Q: A glutamate on one helix of the target, a DUF982 domain protein from Rhizobium, meets a run of residues in this antibody Fv's CDR-H3 loop. The target sequence is: MAFAPLGIAAQNGDEIHSINSIAQAIEYLTTKWPIRYGDAFEEALQACVDGVKGRVSPEQVRSAFLKAADAARMRVIP

The starting antibody is: VH: QVQLQQSAAELARPGASVKMSCKASGYTFTKYYMHWIKQRPGQGLEWIGYINLSTGIAEYNQKFRDKTTLTADKSSSTAYMQLSSLTSEDSAVYYCARGRYLTTIFQYWGQGTLVTVSA VL: QAVVTQESALTTSPGETVTLTCRSSTGAVGDHQFANWVQEKPDHLFTGLIGGTSIRIPGVPARFSGSLIGDKAALTITGAQTEDEAIYFCALAALTYWVFGGGTKLTVL

The two are predicted to dock like this:
């Protein structure tokens, strides 16, 4: 359940994490996310669950993850 | 004012099915999730599952997956839970609770629907 | 699978600070379990207090706060009031499902 890779970092962080799978997206959203509330955050987690269950594509999960990253003002490297 | 009004108590025989309702008012029905919770007399709470009120997609606790069906009718702002193949273990009060997916999932609760299963 | 364990009963007095805890059989409780705290008052009157470990639900009095303490989720009532006498449940998530604790009966005397 892989998607096109992306790099992500906290606004003030130097470390860039490569995310290219639904499993990595779930781990990052649940353990490293700066704002664990709000519509975009919850929609990204729901998209991940839907992706694991085959209800949406990995690319749709990636899109929801990017929207959550934008809402949390994280730095994204396509 | 957020209000969740649940349907009346049910008396059923073993092997039957019951379908209860939870009518929502005071908010945008499809913006939230509806969770369902079981409480047996003198016991704690068990989470049954949720339904995404925008998509109609439900998720279930594995214990209840073969027992329950969650549905919703957007036009009447009503969520439903059906219990099938009833046994005495299903005698309980059942609650609907409005929340979001993960962070605040038990914000507002209905008054409960009592189900009694007796031979 | 997971068992969520709470104190069965606690007693406090008006004005005191009391802390209720919520432990998981699967290991330390963290933010990824999004602990929710719910209050049950007589006649099955349920009200949400805290979600996402520490997010106070709008309308909930400021004396209620949520946190992680050691390996547990915690609900702290700072300056307990007589109307806080109730049963308090915690719920912990695994991404696709929730598990409730057994509830803590709080008595305020």
């Amino acid at each position: 359940m892989a998607f096109a890779p992306l790099g992500i970092a906290a606004q003030n962080g130097d470390e860039i994490h490569s995310i290219n799978s639904i499993a990595q997206a779930i781990e990052y959203l649940t353990t490293k996310w700066p704002i664990r509330y709000g519509d975009a955050f919850e929609e990204a987690l729901q998209a991940c669950v839907d992706g694991v269950k085959g209800r949406v594509s990995p690319e749709q999960v990636r899109s929801a993850f990017l929207k959550a990253a934008d809402a949390a003002r994280m730095r994204v490297i396509p | 004012q957020v209000q969740l009004q649940q349907s009346a108590a049910e008396l059923a025989r073993p092997g039957a099915s019951v379908k209860m309702s939870c009518k929502a008012s005071g908010y945008t029905f499809t913006k939230y999730y509806m969770h369902w919770i079981k409480q047996r007399p003198g016991q704690g709470l068990e989470w049954i599952g949720y339904i995404n009120l925008s998509t109609g997609i439900a998720e279930y606790n594995q214990k209840f997956r073969d027992k329950t069906t969650l549905t919703a009718d957007k036009s009447s702002s009503t969520a439903y839970m059906q219990l099938s193949s009833l046994t005495s273990e299903d005698s309980a009060v059942y609650y609907c609770a409005r929340g979001r997916y993960l962070t605040t999932i038990f914000q507002y609760w209905g008054q409960g629907t009592l189900v009694t299963v007796s031979a | 699978q997971a068992v969520v364990t709470q104190e069965s009963a606690l007693t406090t007095s008006p004005g005191e600070t009391v802390t209720l805890t919520c432990r998981s059989s699967t290991g330390a409780v963290g933010d990824h379990q999004f602990a929710n705290w719910v209050q049950e008052k007589p006649d099955h009157l349920f009200t949400g207090l805290i979600g996402g470990t520490s997010i106070r639900i709008p309308g909930v009095p400021a004396r209620f706060s949520g946190s992680l303490i050691g390996d547990k989720a915690a609900l702290t009532i700072t300056g307990a009031q007589t109307e806080d006498e109730a049963i308090y449940f915690c719920a912990l998530a695994a991404l696709t499902y929730w598990v409730f604790g057994g509830g803590t009966k709080l008595t305020v005397l």

How should I read the answers?

A: Every structure and every shift in binding is computed, with nothing measured. Numbering runs sequentially along each chain. HC and LC mark the antibody's heavy and light chains, and unmarked residues, such as that glutamate, Glu42, are the target's.

Q: Should I expect LC Trp98→Arg, in CDR-L3, to boost binding?

A: Yes, a boost is likely, and this becomes the best design so far. Neither side chain steadily touches the target, so any effect is probably indirect. Elsewhere, HC Thr103 gains contact with Phe41 and LC His32 with Thr31, while LC Asp31 stops packing against Arg36.

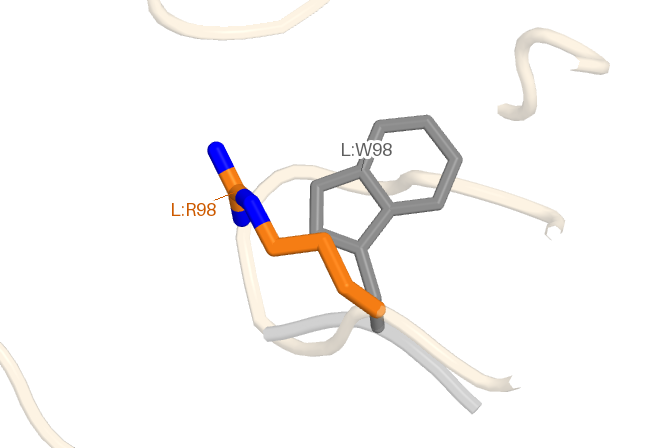
LC Trp98→Arg has no target residue near enough to draw; close-ups show old side chains in gray, new ones in orange and target residues in blue. In every panel, a dashed line is a polar contact in that particular model; some don't hold up in repeat predictions, and the text doesn't count them.

Q: Is the HC Thr103→His variant, in CDR-H3, predicted to bind more strongly?

A: No, it appears to bind more weakly. Threonine hydrogen-bonds to Glu42 through both backbone and side chain. Histidine keeps those bonds and reaches Tyr37 and the Gly38 backbone, but loses Phe41. The larger ring may fit less well.

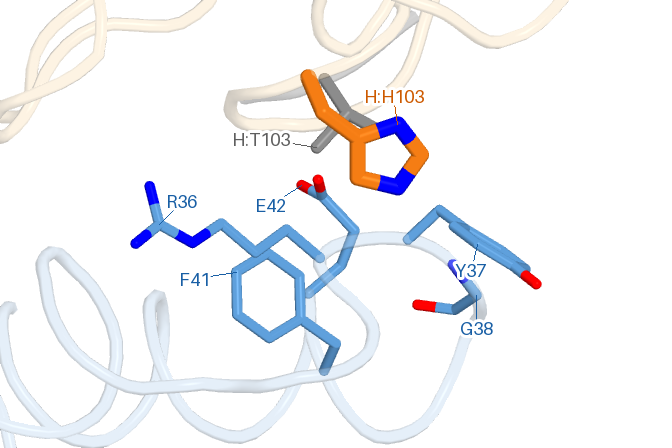
HC Thr103→His, with target Tyr37, Gly38, Phe41 and Glu42.

Q: Would HC Leu102→Gly with HC Thr103→Asp bind better or worse than the best design so far?

A: Far worse, by prediction. Both original residues hydrogen-bond to Glu42, and the variant cannot be placed reliably on the target. Aspartate could repel the glutamate and glycine could loosen the loop, but their effects are not separated.

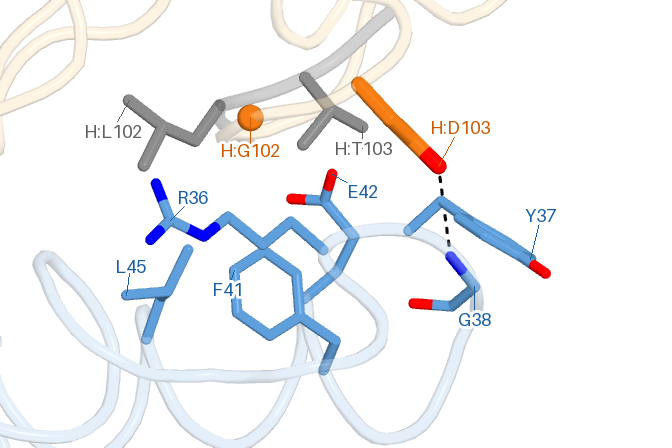
HC Leu102→Gly and HC Thr103→Asp, with target Phe41, Glu42 and Leu45.

Q: Does HC Glu59→Gln, in CDR-H2, with HC Thr103→Asn make a poorer predicted binder?

A: No, an equivalent one, and neither mutation is kept. Glutamine gives up salt bridges to Lys53 and Arg55. Asparagine keeps only the backbone bond and packing at Glu42, while HC Arg100 and HC Tyr101 gain contacts with that glutamate, perhaps compensating.

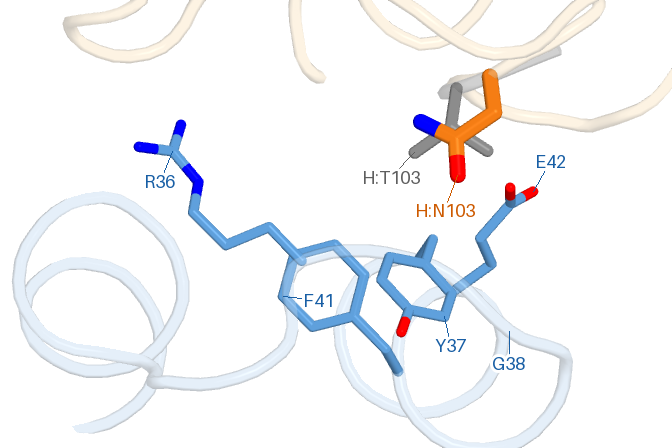
HC Thr103→Asn, with target Phe41 and Glu42.

Q: Pick the word for predicted binding with HC Thr103→Lys: stronger or weaker?

A: Weaker, by a wide margin. Threonine's hold on Phe41 and Glu42 gives way to an uncertain binding position. A positive charge looks suited to a glutamate, but lysine may be too long here.

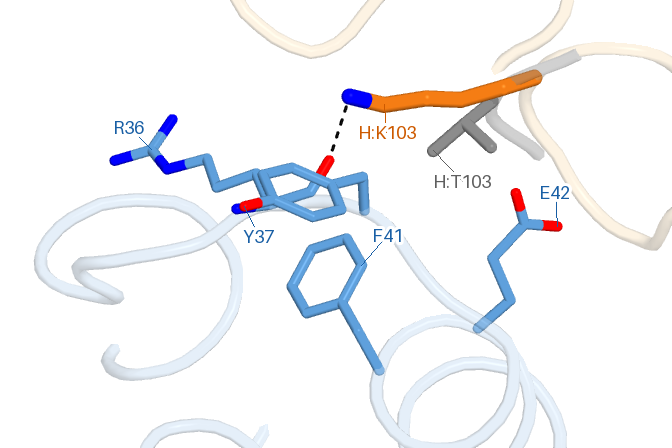
HC Thr103→Lys, with target Phe41 and Glu42.

Q: Should I expect a boost from HC Tyr33→Gln, in CDR-H1, with HC Glu59→Gln?

A: No, expect a decline. The tyrosine hydrogen-bonds to Gln46 and rests against it, whereas glutamine only grazes it. The salt bridges to Lys53 and Arg55 also go. An earlier pairing tolerated HC Glu59→Gln, which casts suspicion on losing the tyrosine without proving it.

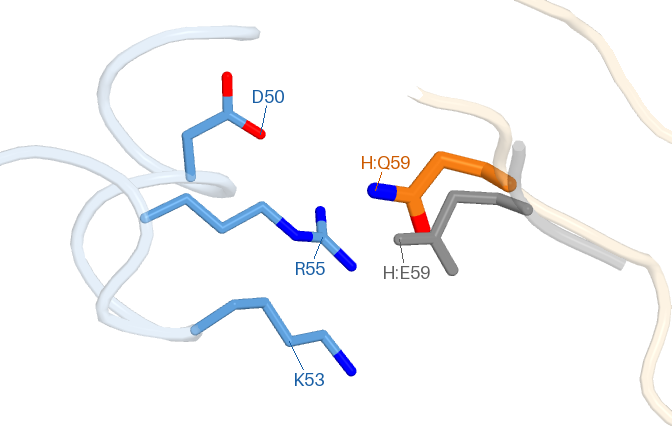
HC Glu59→Gln, with target Asp50, Lys53 and Arg55.

Q: Is HC Thr103→His with LC Phe34→Tyr, in CDR-L1, predicted to bind more strongly?

A: No, it appears weaker. Histidine again keeps the Glu42 bonds. Tyrosine trades phenylalanine's packing on Arg36 and Phe41 for a hydrogen bond to the Arg36 backbone, leaving neither position against Phe41. Histidine alone was already unfavorable, so this round cannot judge the tyrosine.

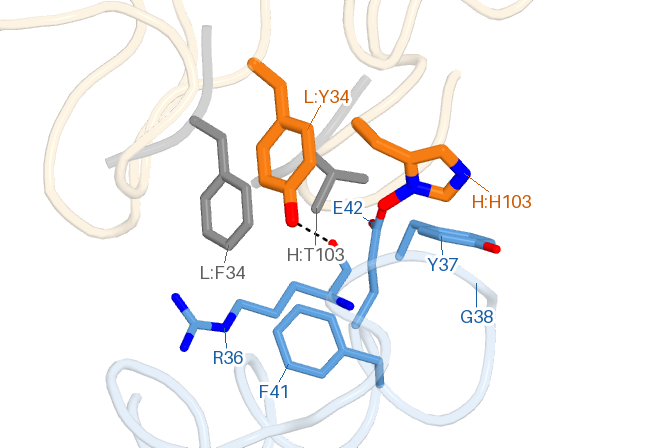
HC Thr103→His and LC Phe34→Tyr, with target Arg36, Phe41 and Glu42.

Q: Would HC Arg100→Lys, in CDR-H3, with LC His32→Arg, in CDR-L1, bind better or worse?

A: Better, in the model, and both are carried forward. Lysine preserves the salt bridge to Asp39 and the packing on Glu42. The new arginine gives up histidine's contact with Thr30, keeps Thr31 and forms a salt bridge to Glu27. That charge pair is a plausible cause, though neither mutation is tried alone.

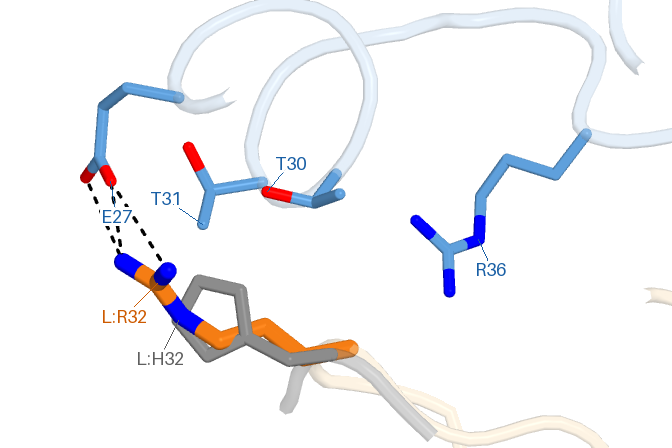
LC His32→Arg, with target Glu27, Thr30 and Thr31.

Q: Does HC Gly56→Leu, in CDR-H2, with HC Ile105→Pro, in CDR-H3, make a poorer predicted binder?

A: No, a better one, which becomes the best design so far. Neither position has steady target contact before or after, yet CDR-H3 rearranges its contacts. HC Tyr101 leaves Leu45 and hydrogen-bonds to Asp39, HC Leu102 settles against Leu45 and Gln46, and HC Lys100 releases Asp39 and Glu42. Proline may reshape the loop, but the credit belongs to the pair.

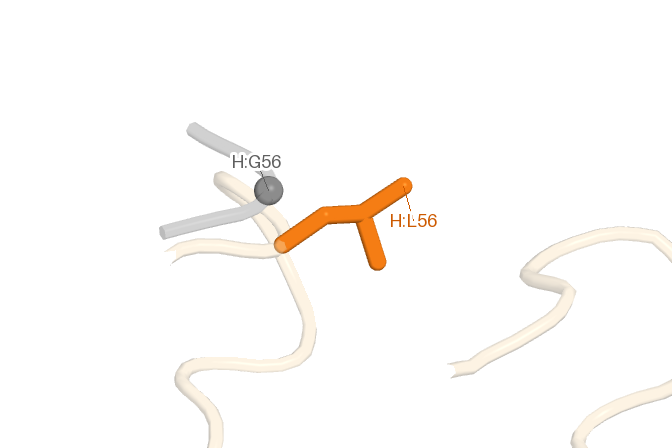
HC Gly56→Leu, with no target residue within drawing range.

Q: With HC Tyr33→Thr and HC Tyr101→Leu, is predicted binding stronger or weaker?

A: Much weaker. Threonine loses Gln46 altogether. Leucine lies against Leu45 and Gln46, abandoning the tyrosine's bond to Asp39 and packing on Asp39 and Glu42. Two rings and their hydrogen bonds vanish together, so either loss could be responsible.

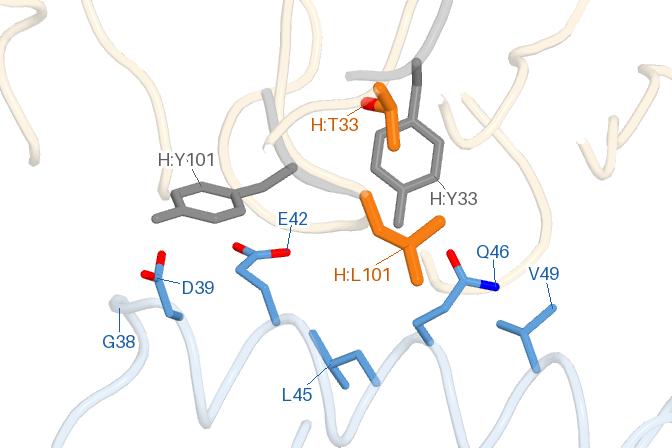
HC Tyr33→Thr and HC Tyr101→Leu, with target Asp39, Glu42, Leu45 and Gln46.

Q: Should I expect LC Phe34→Tyr alone to boost binding?

A: No, expect a decline. Packing on Arg36 and Phe41 again gives way to a bond with the Arg36 backbone. HC Tyr50 gains a bond to Gln46, but HC Tyr101 loses its bond to Asp39, and HC Leu102 leaves Leu45 and Gln46. The added hydroxyl seems to shift the wider interface.

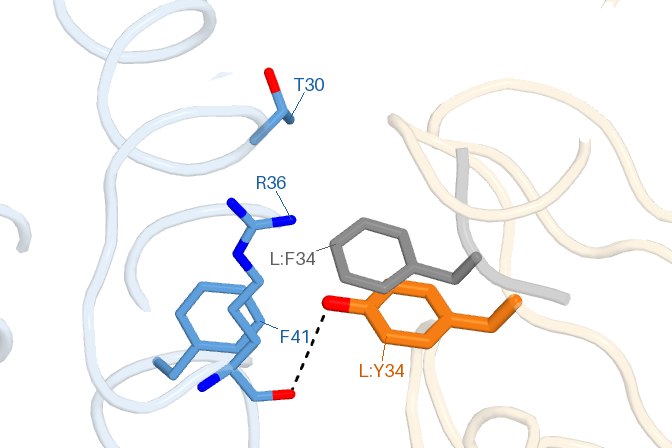
LC Phe34→Tyr, with target Thr30, Arg36 and Phe41.

Q: Is HC Thr103→Lys with LC Arg32→Thr predicted to bind more strongly?

A: No, it appears far weaker, with no dependable docking arrangement. The mutations remove the threonine that bonds to Glu42 and the arginine that pairs with Glu27. This lysine was very unfavorable on its own, so the arginine's worth stays unclear.

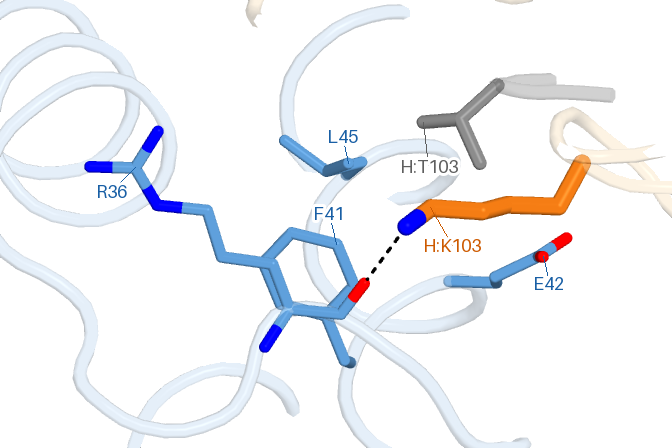
HC Thr103→Lys, with target Phe41, Glu42 and Leu45.

Q: Would HC Tyr101→Lys with LC Ile55→Trp, in CDR-L2, bind better or worse?

A: Far worse, as modelled. Lysine stays against Glu42 but swaps the Asp39 contacts for a salt bridge to Glu43. Isoleucine only brushes Tyr37, and tryptophan finds no steady partner. Losing the tyrosine is the likelier cause, although the added bulk could contribute.

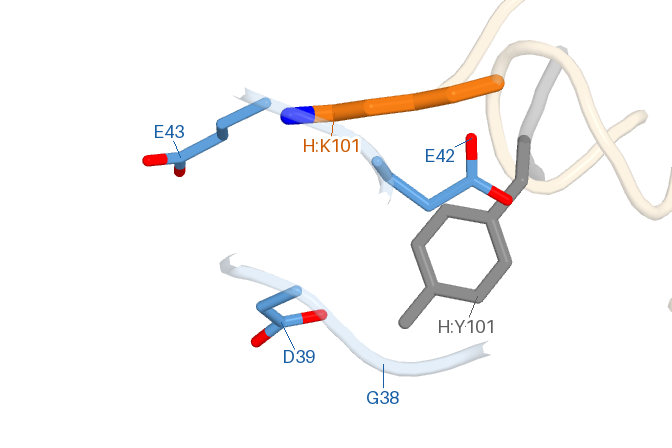
HC Tyr101→Lys, with target Asp39, Glu42 and Glu43.

Q: Is the HC Tyr101→Arg variant predicted to be a poorer binder?

A: Yes, a much poorer one. Arginine forms a salt bridge to Asp39 and still lies against Glu42, but no longer packs on Asp39. This acidic patch seems to favor tyrosine's flat ring and hydroxyl over a flexible, oppositely charged chain.

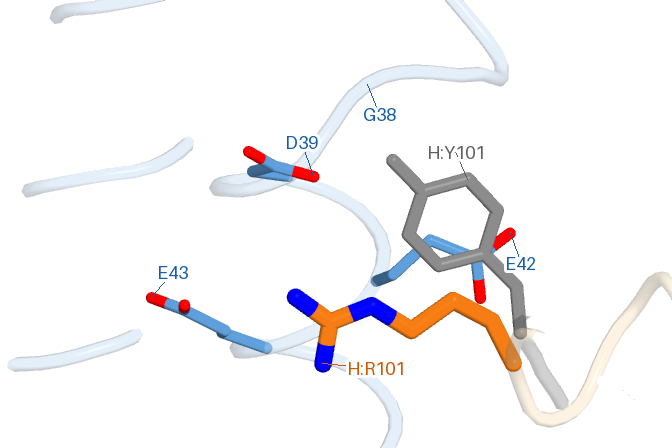
HC Tyr101→Arg, with target Asp39, Glu42 and Glu43.

Q: Stronger or weaker for HC Tyr101→Arg with HC Thr103→Asn?

A: Far weaker is the prediction. Both side chains that hydrogen-bond to Asp39 and Glu42 are replaced, and no trustworthy complex emerges. The arginine alone could account for the drop, and asparagine does not rescue it.

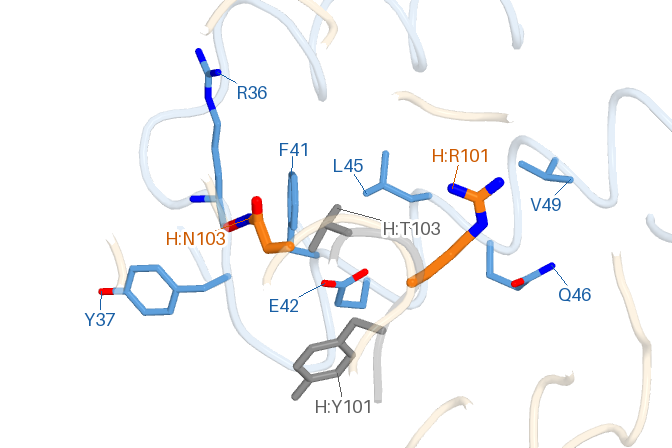
HC Tyr101→Arg and HC Thr103→Asn, with target Phe41, Glu42, Leu45 and Gln46.

Q: Should I expect HC Tyr101→Leu with LC Arg32→Tyr to boost binding?

A: No, expect a decline. Leucine again moves from Asp39 to Leu45 and Gln46, this time with a backbone bond to Glu42. The new tyrosine retains arginine's backbone bond to Thr30 and contact with Thr31, but loses the Glu27 salt bridge. The drop is smaller than when leucine came with HC Tyr33→Thr, hinting again that HC Tyr33 matters.

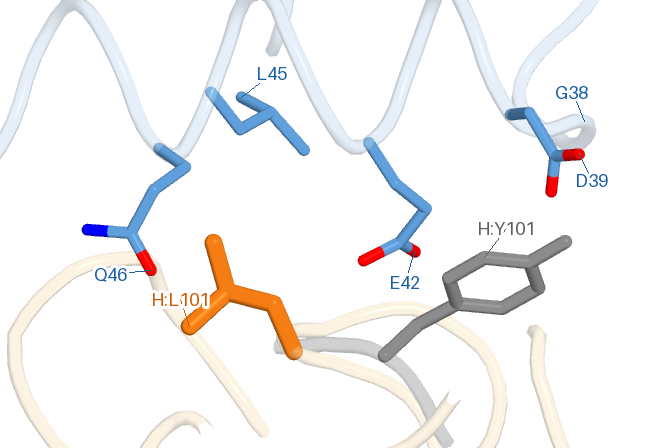
HC Tyr101→Leu, with target Asp39, Glu42, Leu45 and Gln46.

Q: Is HC Ile57→Val, in CDR-H2, predicted to bind more strongly?

A: No, it appears comparable, and isoleucine stays. Both side chains rest against Arg55, so the extra carbon seems to add little.

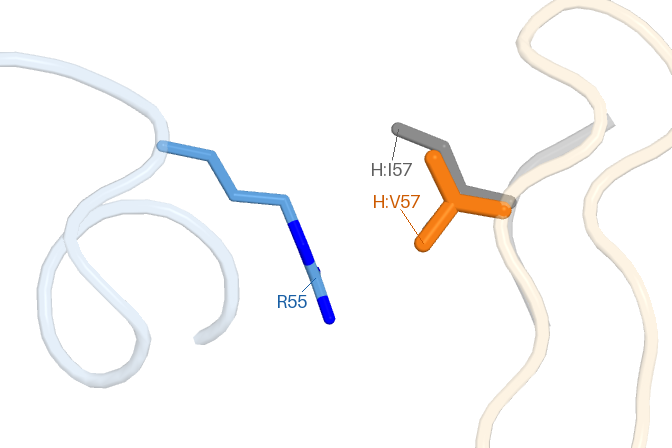
HC Ile57→Val, with target Arg55.

Q: Which design comes out best overall?

A: The one combining LC Trp98→Arg, LC His32→Arg, HC Arg100→Lys, HC Gly56→Leu and HC Ile105→Pro. It is predicted to bind far better than the start, with moderate confidence in its interface. Its sequence is: VH: QVQLQQSAAELARPGASVKMSCKASGYTFTKYYMHWIKQRPGQGLEWIGYINLSTLIAEYNQKFRDKTTLTADKSSSTAYMQLSSLTSEDSAVYYCARGKYLTTPFQYWGQGTLVTVSA VL: QAVVTQESALTTSPGETVTLTCRSSTGAVGDRQFANWVQEKPDHLFTGLIGGTSIRIPGVPARFSGSLIGDKAALTITGAQTEDEAIYFCALAALTYRVFGGGTKLTVL

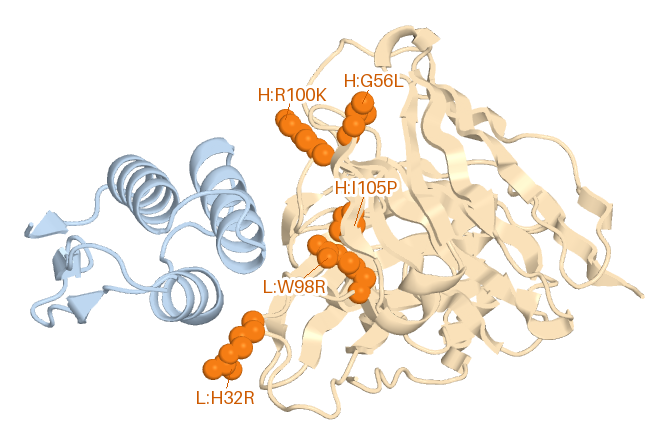
The final complex, with the target pale blue, the antibody pale orange and side chains that differ from the start as orange spheres.

Q: What does this target want from a binder?

A: The predictions favor neutral hydrogen-bonding side chains against Asp39 and Glu42: tyrosine at HC 101 and a small polar residue, preferably threonine, at HC 103. Around them, they favor HC Tyr33 on Gln46 and nonpolar packing from HC Leu102 on Leu45, LC Phe34 on Arg36 and Phe41, and LC Leu95 on Ile26, Leu45 and Val49.

At the edges, LC Arg32 pairs with Glu27 and HC Glu59 with Lys53 and Arg55, though neither pairing is tested alone, and HC 57 accepts isoleucine or valine. Substitutions without direct contact at LC 98, and at HC 56 and 105 together, are also favored.

The predictions argue against histidine at HC 103, a hydroxyl on LC Phe34 and, above all, long positive side chains at HC 101 or 103, however inviting the acidic surface looks.